A nanobody against the PRD domain-containing protein of Anaerostipes hadrus

The site posed a problem of mixed chemistry. Its helices displayed aromatic and aliphatic side chains right beside charged ones, so a binder had to cover greasy surface while accommodating the charges around it. All structures and binding outcomes here were computational estimates, and none was measured.

The target sequence was: MNQITELINTVLQIVRIHFKIDLNEESISYERFLTHLKFFAARVFDHMEYKDTMQEIYKVMVEQNENAFSGVKKIAEYIKKQYNYKLTIDEQLYLLIHIKRILDEQTK

The starting nanobody was: EVKLVESGGGLVQPGGSLRLSCAASGSIRIIAFIGWYRQTPGKQRDLVADIERRGDTWYGDSVKGRFTISRDNTKNTVYLQMNSLKPEDTAVYYCYGLDYNLQKYWGQGTQVTVSS

Folding the sequences together gives this model.
Amino acid sequence: MNQITELINTVLQIVRIHFKIDLNEESISYERFLTHLKFFAARVFDHMEYKDTMQEIYKVMVEQNENAFSGVKKIAEYIKKQYNYKLTIDEQLYLLIHIKRILDEQTK
Amino acid sequence: EVKLVESGGGLVQPGGSLRLSCAASGSIRIIAFIGWYRQTPGKQRDLVADIERRGDTWYGDSVKGRFTISRDNTKNTVYLQMNSLKPEDTAVYYCYGLDYNLQKYWGQGTQVTVSS
Repeated sequence: MNQITELINTVLQIVRIHFKIDLNEESISYERFLTHLKFFAARVFDHMEYKDTMQEIYKVMVEQNENAFSGVKKIAEYIKKQYNYKLTIDEQLYLLIHIKRILDEQTK
Repeated sequence: EVKLVESGGGLVQPGGSLRLSCAASGSIRIIAFIGWYRQTPGKQRDLVADIERRGDTWYGDSVKGRFTISRDNTKNTVYLQMNSLKPEDTAVYYCYGLDYNLQKYWGQGTQVTVSS
């Protein structure tokens, strides 16, 4: 469990620092983000691979969401360096929507 | 276009159970989450639960332990099993979908009434 906790805490720090935001830890949006980070972390360490069926949507979302995706890239780099695991495009899209949700909710 | 069709609402006694269904059709590949909001008269819609396309779930505090959300990907249908229902659960329940651009899609709503 220590690796899951370490990953989650580091991702939260990357989000705070990269996007220069305060995360309101008492908010529903933070609790929801944390809940989904727990699912994400568990899948990273289980190495559950999904077929990359989202390639076309991925290309569009990256182009339309450069700011949010820059944070996804930082997280992907951390995970590759620390755990030697390359995030799939489906996993990157998962991070993207949750980062978009927390940014949207925390910047009003 | 995305279409969401709810079913399964009705009248039930306190302590009873209901199962809501939300059938999704159309351009559903762009939908990251499907779930349920509920609304009582004069109040804003509250998020009850949602489920991500690979099965990750979230529940509001007032329904944790009593409600279970699930999905059947072969039918593109999301279910909300509501157990131990209370009068406070009385509301119109709306299926919603959330796409990767944070746009919400809404069903027409189904009434759930918990009353003696």

Numbering ran sequentially along each chain, without an antibody scheme. Each candidate carried replacements in the binder and was compared with the parent, the best design up to that point.

The first candidate combined Arg54 to Val and Asp56 to Trp in CDR2. Taken together, they appeared to disfavor predicted binding strongly. Arg54 had hydrogen-bonded to the backbone of the target's Asp90, and Asp56 had formed a salt bridge with its Arg43. Losing both may have mattered, but no reliable complex emerged to show how.

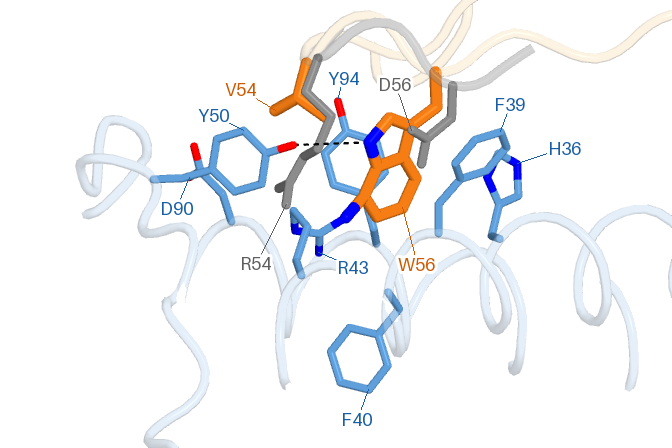
Asp56 to Trp and Arg54 to Val near the target's Phe39, Arg43, Asp90 and Tyr94, with old side chains gray, new ones orange and target residues blue. Only one of the repeated predictions is pictured each time, with dashes for its possible hydrogen bonds; only those that persist from model to model count as bonds in the text.

Next came Trp58 to Asp in CDR2 and Tyr100 to Phe in CDR3. The predicted effect on affinity was beneficial. Trp58 had lain against the target's Arg32, whereas Asp58 formed a salt bridge with it. Phe100 lost a backbone hydrogen bond to the target's Lys100 but kept its Met54, Met61 and Leu93 as neighbors and reached Ile57 and Tyr94, a setting suited to a nonpolar ring. Either replacement could have been responsible, and both were carried forward.

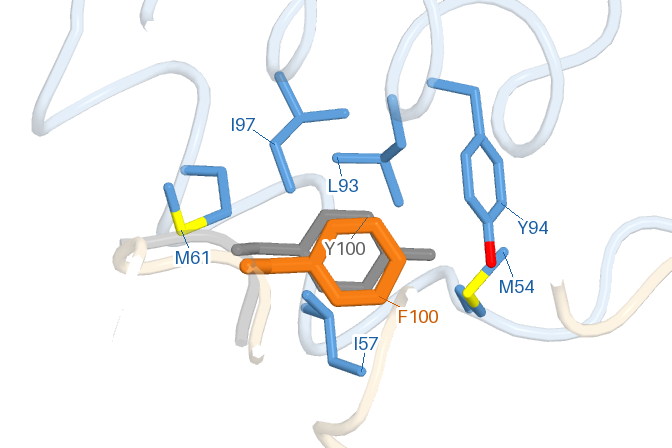
Tyr100 to Phe among the target's Met54, Ile57, Met61, Leu93, Tyr94 and Ile97.

Glu52 to Asn in CDR2, with Asp99 to Thr and Asn101 to Gly in CDR3, likely disfavored complex formation in the model. Position 52 still touched the target's Tyr94, and Asp99 had made little contact to lose. Gly101 and Phe100, however, loosened their hold on the target's Met61, suggesting a shift in CDR3. The parent stayed.

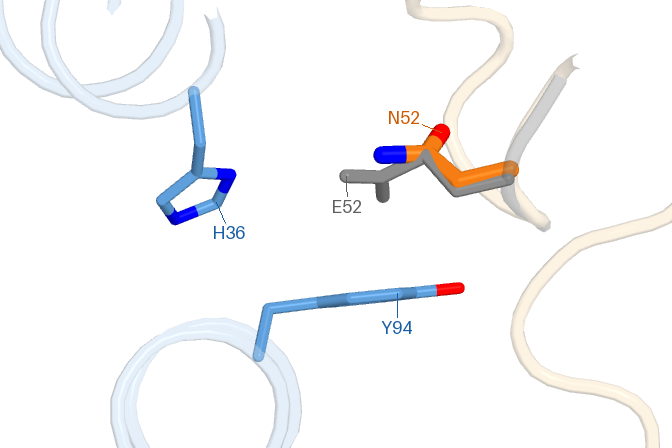
Glu52 to Asn beside the target's His36 and Tyr94.

Glu52 to Asn alone was predicted to leave binding essentially unchanged, and was not kept. Both side chains rested on the target's Tyr94, so the charge seemed dispensable. The previous loss therefore probably involved the CDR3 replacements.

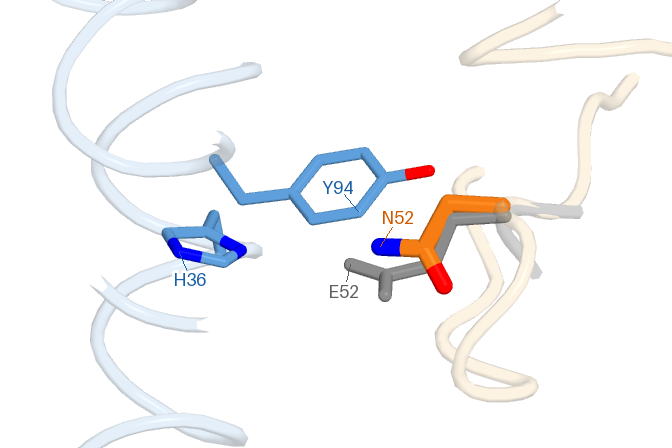
Glu52 to Asn with the target's His36 and Tyr94.

For the binder carrying Arg54 to Leu, the modelled association was favored over the parent. Arginine had formed a salt bridge with the target's Glu91 but sat near its like-charged Arg43. Leucine packed against both and against Tyr94. Trading mixed electrostatics for nonpolar contact may have helped in this setting, and Leu54 was kept.

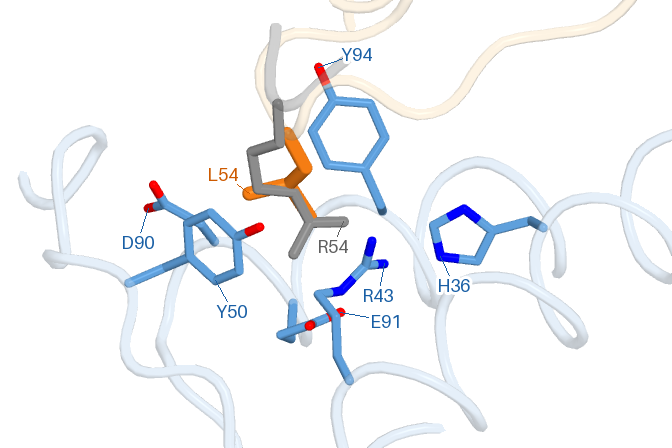
Arg54 to Leu near the target's Arg43, Glu91 and Tyr94.

Taken together, Leu54 to His, Asp99 to Gly and Leu102 to Pro appeared very unfavorable for predicted binding. Leu54 had covered the target's Tyr94, and Leu102, in CDR3, its Ile97, Lys100 and Arg101. Glycine and proline might have reshaped that loop, but without a dependable structure the cause remained open.

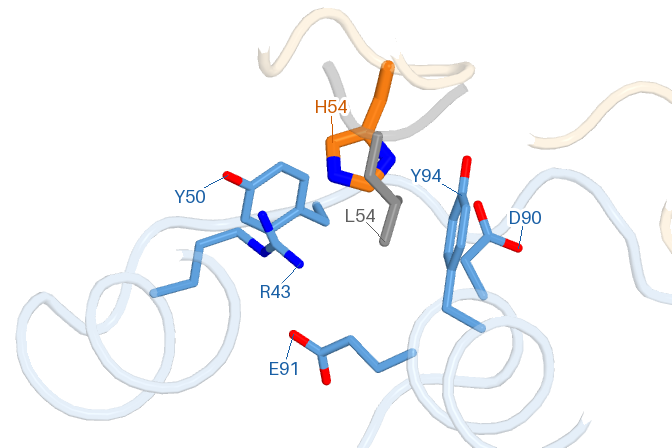
Leu54 to His near the target's Arg43, Glu91 and Tyr94.

The expected effect on affinity of Asp50 to Asn and Leu54 to Tyr, both in CDR2, was severely detrimental. The pair removed the charge that paired with the target's Arg32 and put a larger ring where leucine had met its Arg43, Glu91 and Tyr94. No trustworthy pose was obtained to separate these effects.

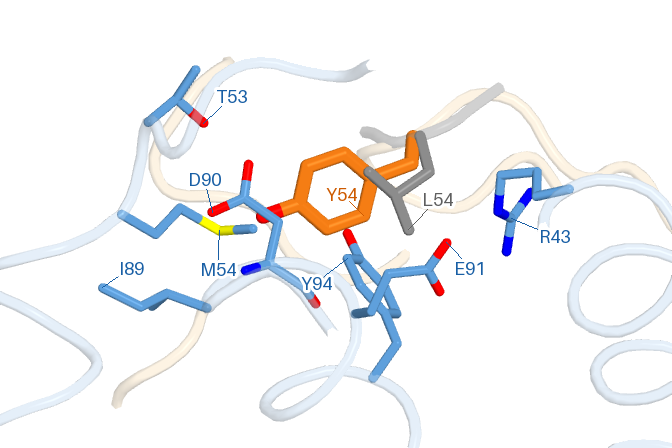
Leu54 to Tyr, laid onto the parent's pose, near the target's Arg43, Glu91 and Tyr94.

Leu98 to Glu in CDR3 likely favored complex formation, by the calculation. Leucine had only grazed the target's Arg101, while glutamate formed salt bridges with both Arg101 and Arg32. An acid between two arginines plausibly explained the gain, even though the binder's Asp58 lost its own bridge to Arg32. This candidate became the parent.

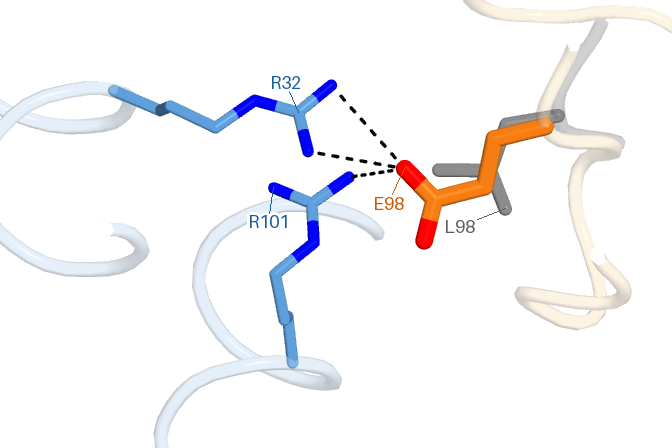
Leu98 to Glu with the target's Arg32 and Arg101.

Arg29 to Leu in CDR1, with Asn101 to Lys, was predicted to weaken binding greatly. Both positions made only glancing contacts before and after, which explained little. The damage may have been indirect, since the binder's Phe100 left the target's Met61 and its Leu102 left the target's Arg101.

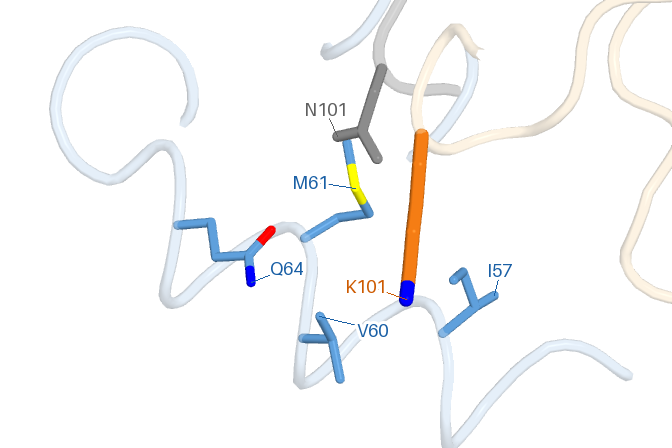
Asn101 to Lys near the target's Ile57, Val60, Met61 and Gln64.

For the binder carrying Arg29 to Val and Ala32 to Tyr in CDR1, the computed association fell far below the parent's. Position 29 lost only a faint contact. Like alanine, Tyr32 touched the target's Tyr94, and it added Ile97 and a hydrogen bond to Arg101. But the backbone hydrogen bond to Tyr94 vanished, and the binder's Phe33 came off the target's Tyr94, Ile97 and His98. The new ring may have displaced its neighbor.

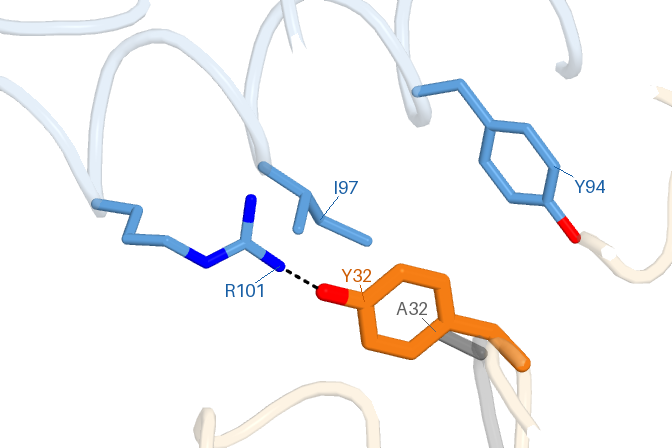
Ala32 to Tyr beside the target's Tyr94, Ile97 and Arg101.

Taken together, Asp56 to Arg and Thr57 to Ser in CDR2 appeared to disfavor predicted binding sharply. Asp56 had bridged to the target's Arg43 and hydrogen-bonded to its His36. Arg56 lost both interactions and approached the target's Arg32. Position 57 stayed peripheral, making charge reversal the likelier cause.

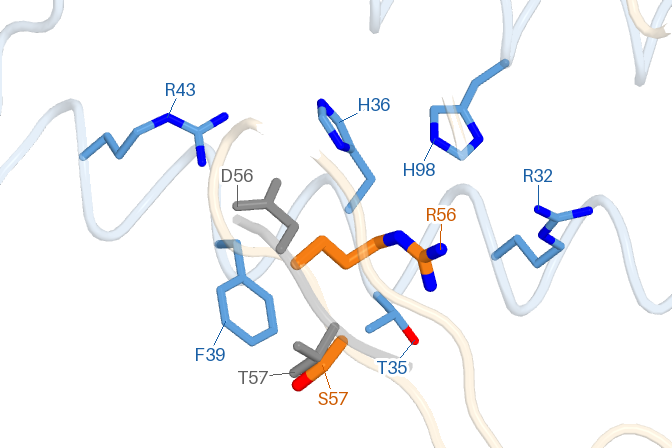
Asp56 to Arg and Thr57 to Ser near the target's Arg32, Thr35, His36, Phe39 and Arg43.

For Ile28 to Thr in CDR1, no effect on affinity was expected. Neither side chain made lasting contact with the target, and the parent stayed.

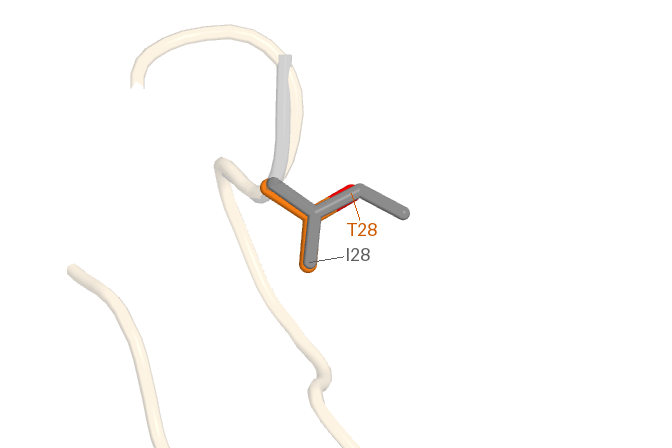
Ile28 to Thr, with no target residue close enough to draw.

Ile30 to Ser, in the same loop, likely left modelled complex formation unaffected. This position also lay away from the target before and after, and isoleucine was retained.

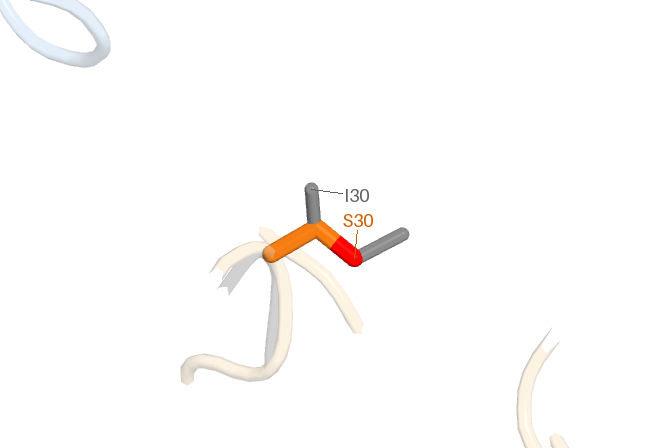
Ile30 to Ser, with no target residue near enough to show.

Asp50 to Ser with Leu54 to Arg was predicted to leave binding about the same, and was not adopted. Ser50 gave up the salt bridge to the target's Arg32, while Arg54 regained one to its Glu91, again near its Arg43. Either the effects offset each other, or neither Asp50 nor Leu54 mattered much in this parent.

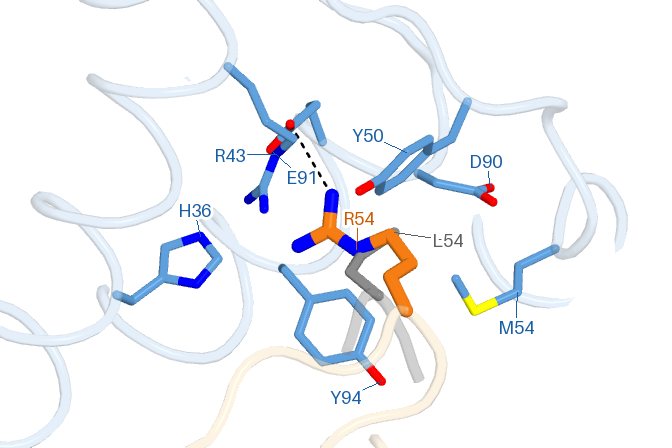
Leu54 to Arg near the target's Arg43, Tyr50, Glu91 and Tyr94.

For the binder carrying Glu52 to Asn, Asp56 to Tyr and Gln103 to Val, the predicted association was favored over the parent. Tyr56 traded aspartate's salt bridge with the target's Arg43 for a hydrogen bond, and spread its ring over His36, Phe39 and Phe40. Asn52 lost hydrogen bonds to the target's His36 and His98, and position 103, in CDR3, made no steady contact either way. Tyr56 seemed the likeliest contributor, though it was never tested alone. All three were carried forward.

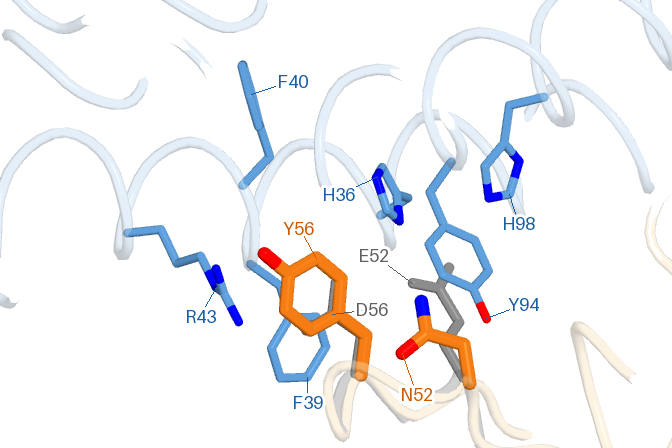
Asp56 to Tyr and Glu52 to Asn near the target's His36, Phe39, Phe40, Arg43, Tyr94 and His98.

Taken on its own, Asn101 to Gly appeared neutral for predicted binding and was not kept. Asparagine had merely brushed the target's Met61, Gln64 and Lys100, and glycine made no steady contact. In hindsight this cast suspicion on Asp99 to Thr in the third candidate, although the parents differed.

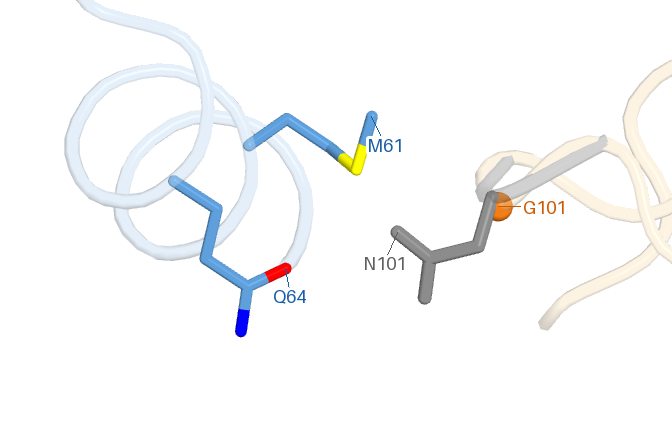
Asn101 to Gly near the target's Met61 and Gln64.

The computed effect on affinity of Ala32 to Trp, Thr57 to Gln and Glu98 to Asp was strongly detrimental. Ala32 had sat against the target's Tyr94, Thr57 had been marginal, and Glu98 had spanned its Arg32 and Arg101. Crowding at 32 or a shorter reach at 98 was plausible, but no credible complex was available to check.

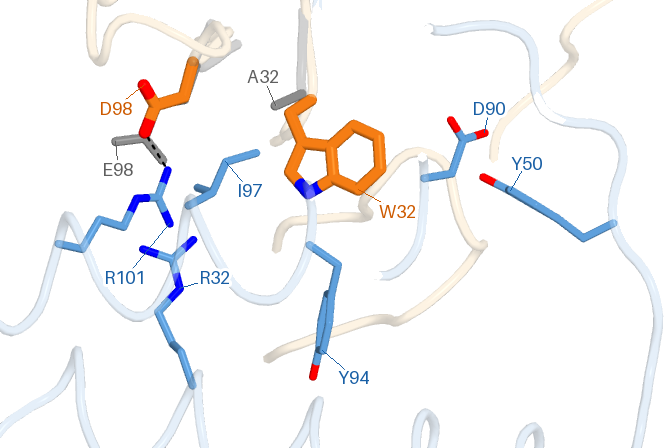
Ala32 to Trp and Glu98 to Asp near the target's Arg32, Tyr94, Ile97 and Arg101.

The best design overall thus carried Asn52, Leu54, Tyr56, Asp58, Glu98, Phe100 and Val103. It was predicted to bind far better than the start, with a confidently modelled interface.

Its sequence was: EVKLVESGGGLVQPGGSLRLSCAASGSIRIIAFIGWYRQTPGKQRDLVADINRLGYTDYGDSVKGRFTISRDNTKNTVYLQMNSLKPEDTAVYYCYGEDFNLVKYWGQGTQVTVSS

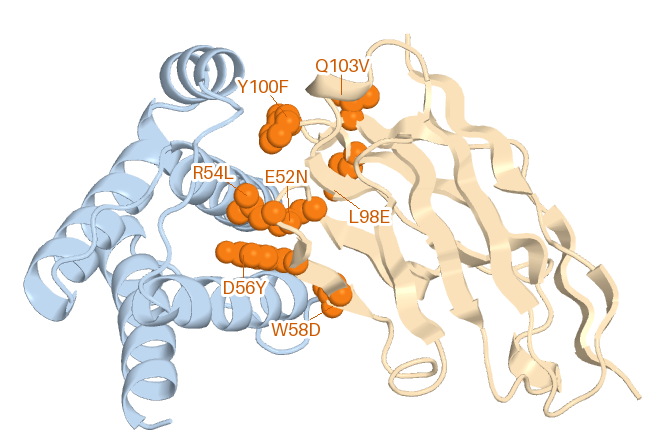
The final complex, target pale blue and binder pale orange, with side chains that differ from the start as orange spheres.

What the predictions favored was nonpolar cover for the target's greasy patches and acid for its Arg32 and Arg101. The binder's Ala32, Phe33, Asn52, Arg53 and Leu54 gathered around the target's Tyr94. Phenylalanine at 100 suited the patch formed by the target's Met54, Ile57, Met61, Leu93 and Ile97, and tyrosine at 56 suited its His36, Phe39, Phe40 and Arg43. Glutamate at 98 paired with both arginines, while Leu102 lay along the target's Lys100 and Arg101. The clearest single gains came from Glu98 and Leu54, although arginine at 54 was later tolerated alongside Ser50.

The predictions argued against large rings at binder position 32, positive charge at 56 and disturbing CDR3 at 99 or 102, with the caution that each warning came from candidates bearing several replacements.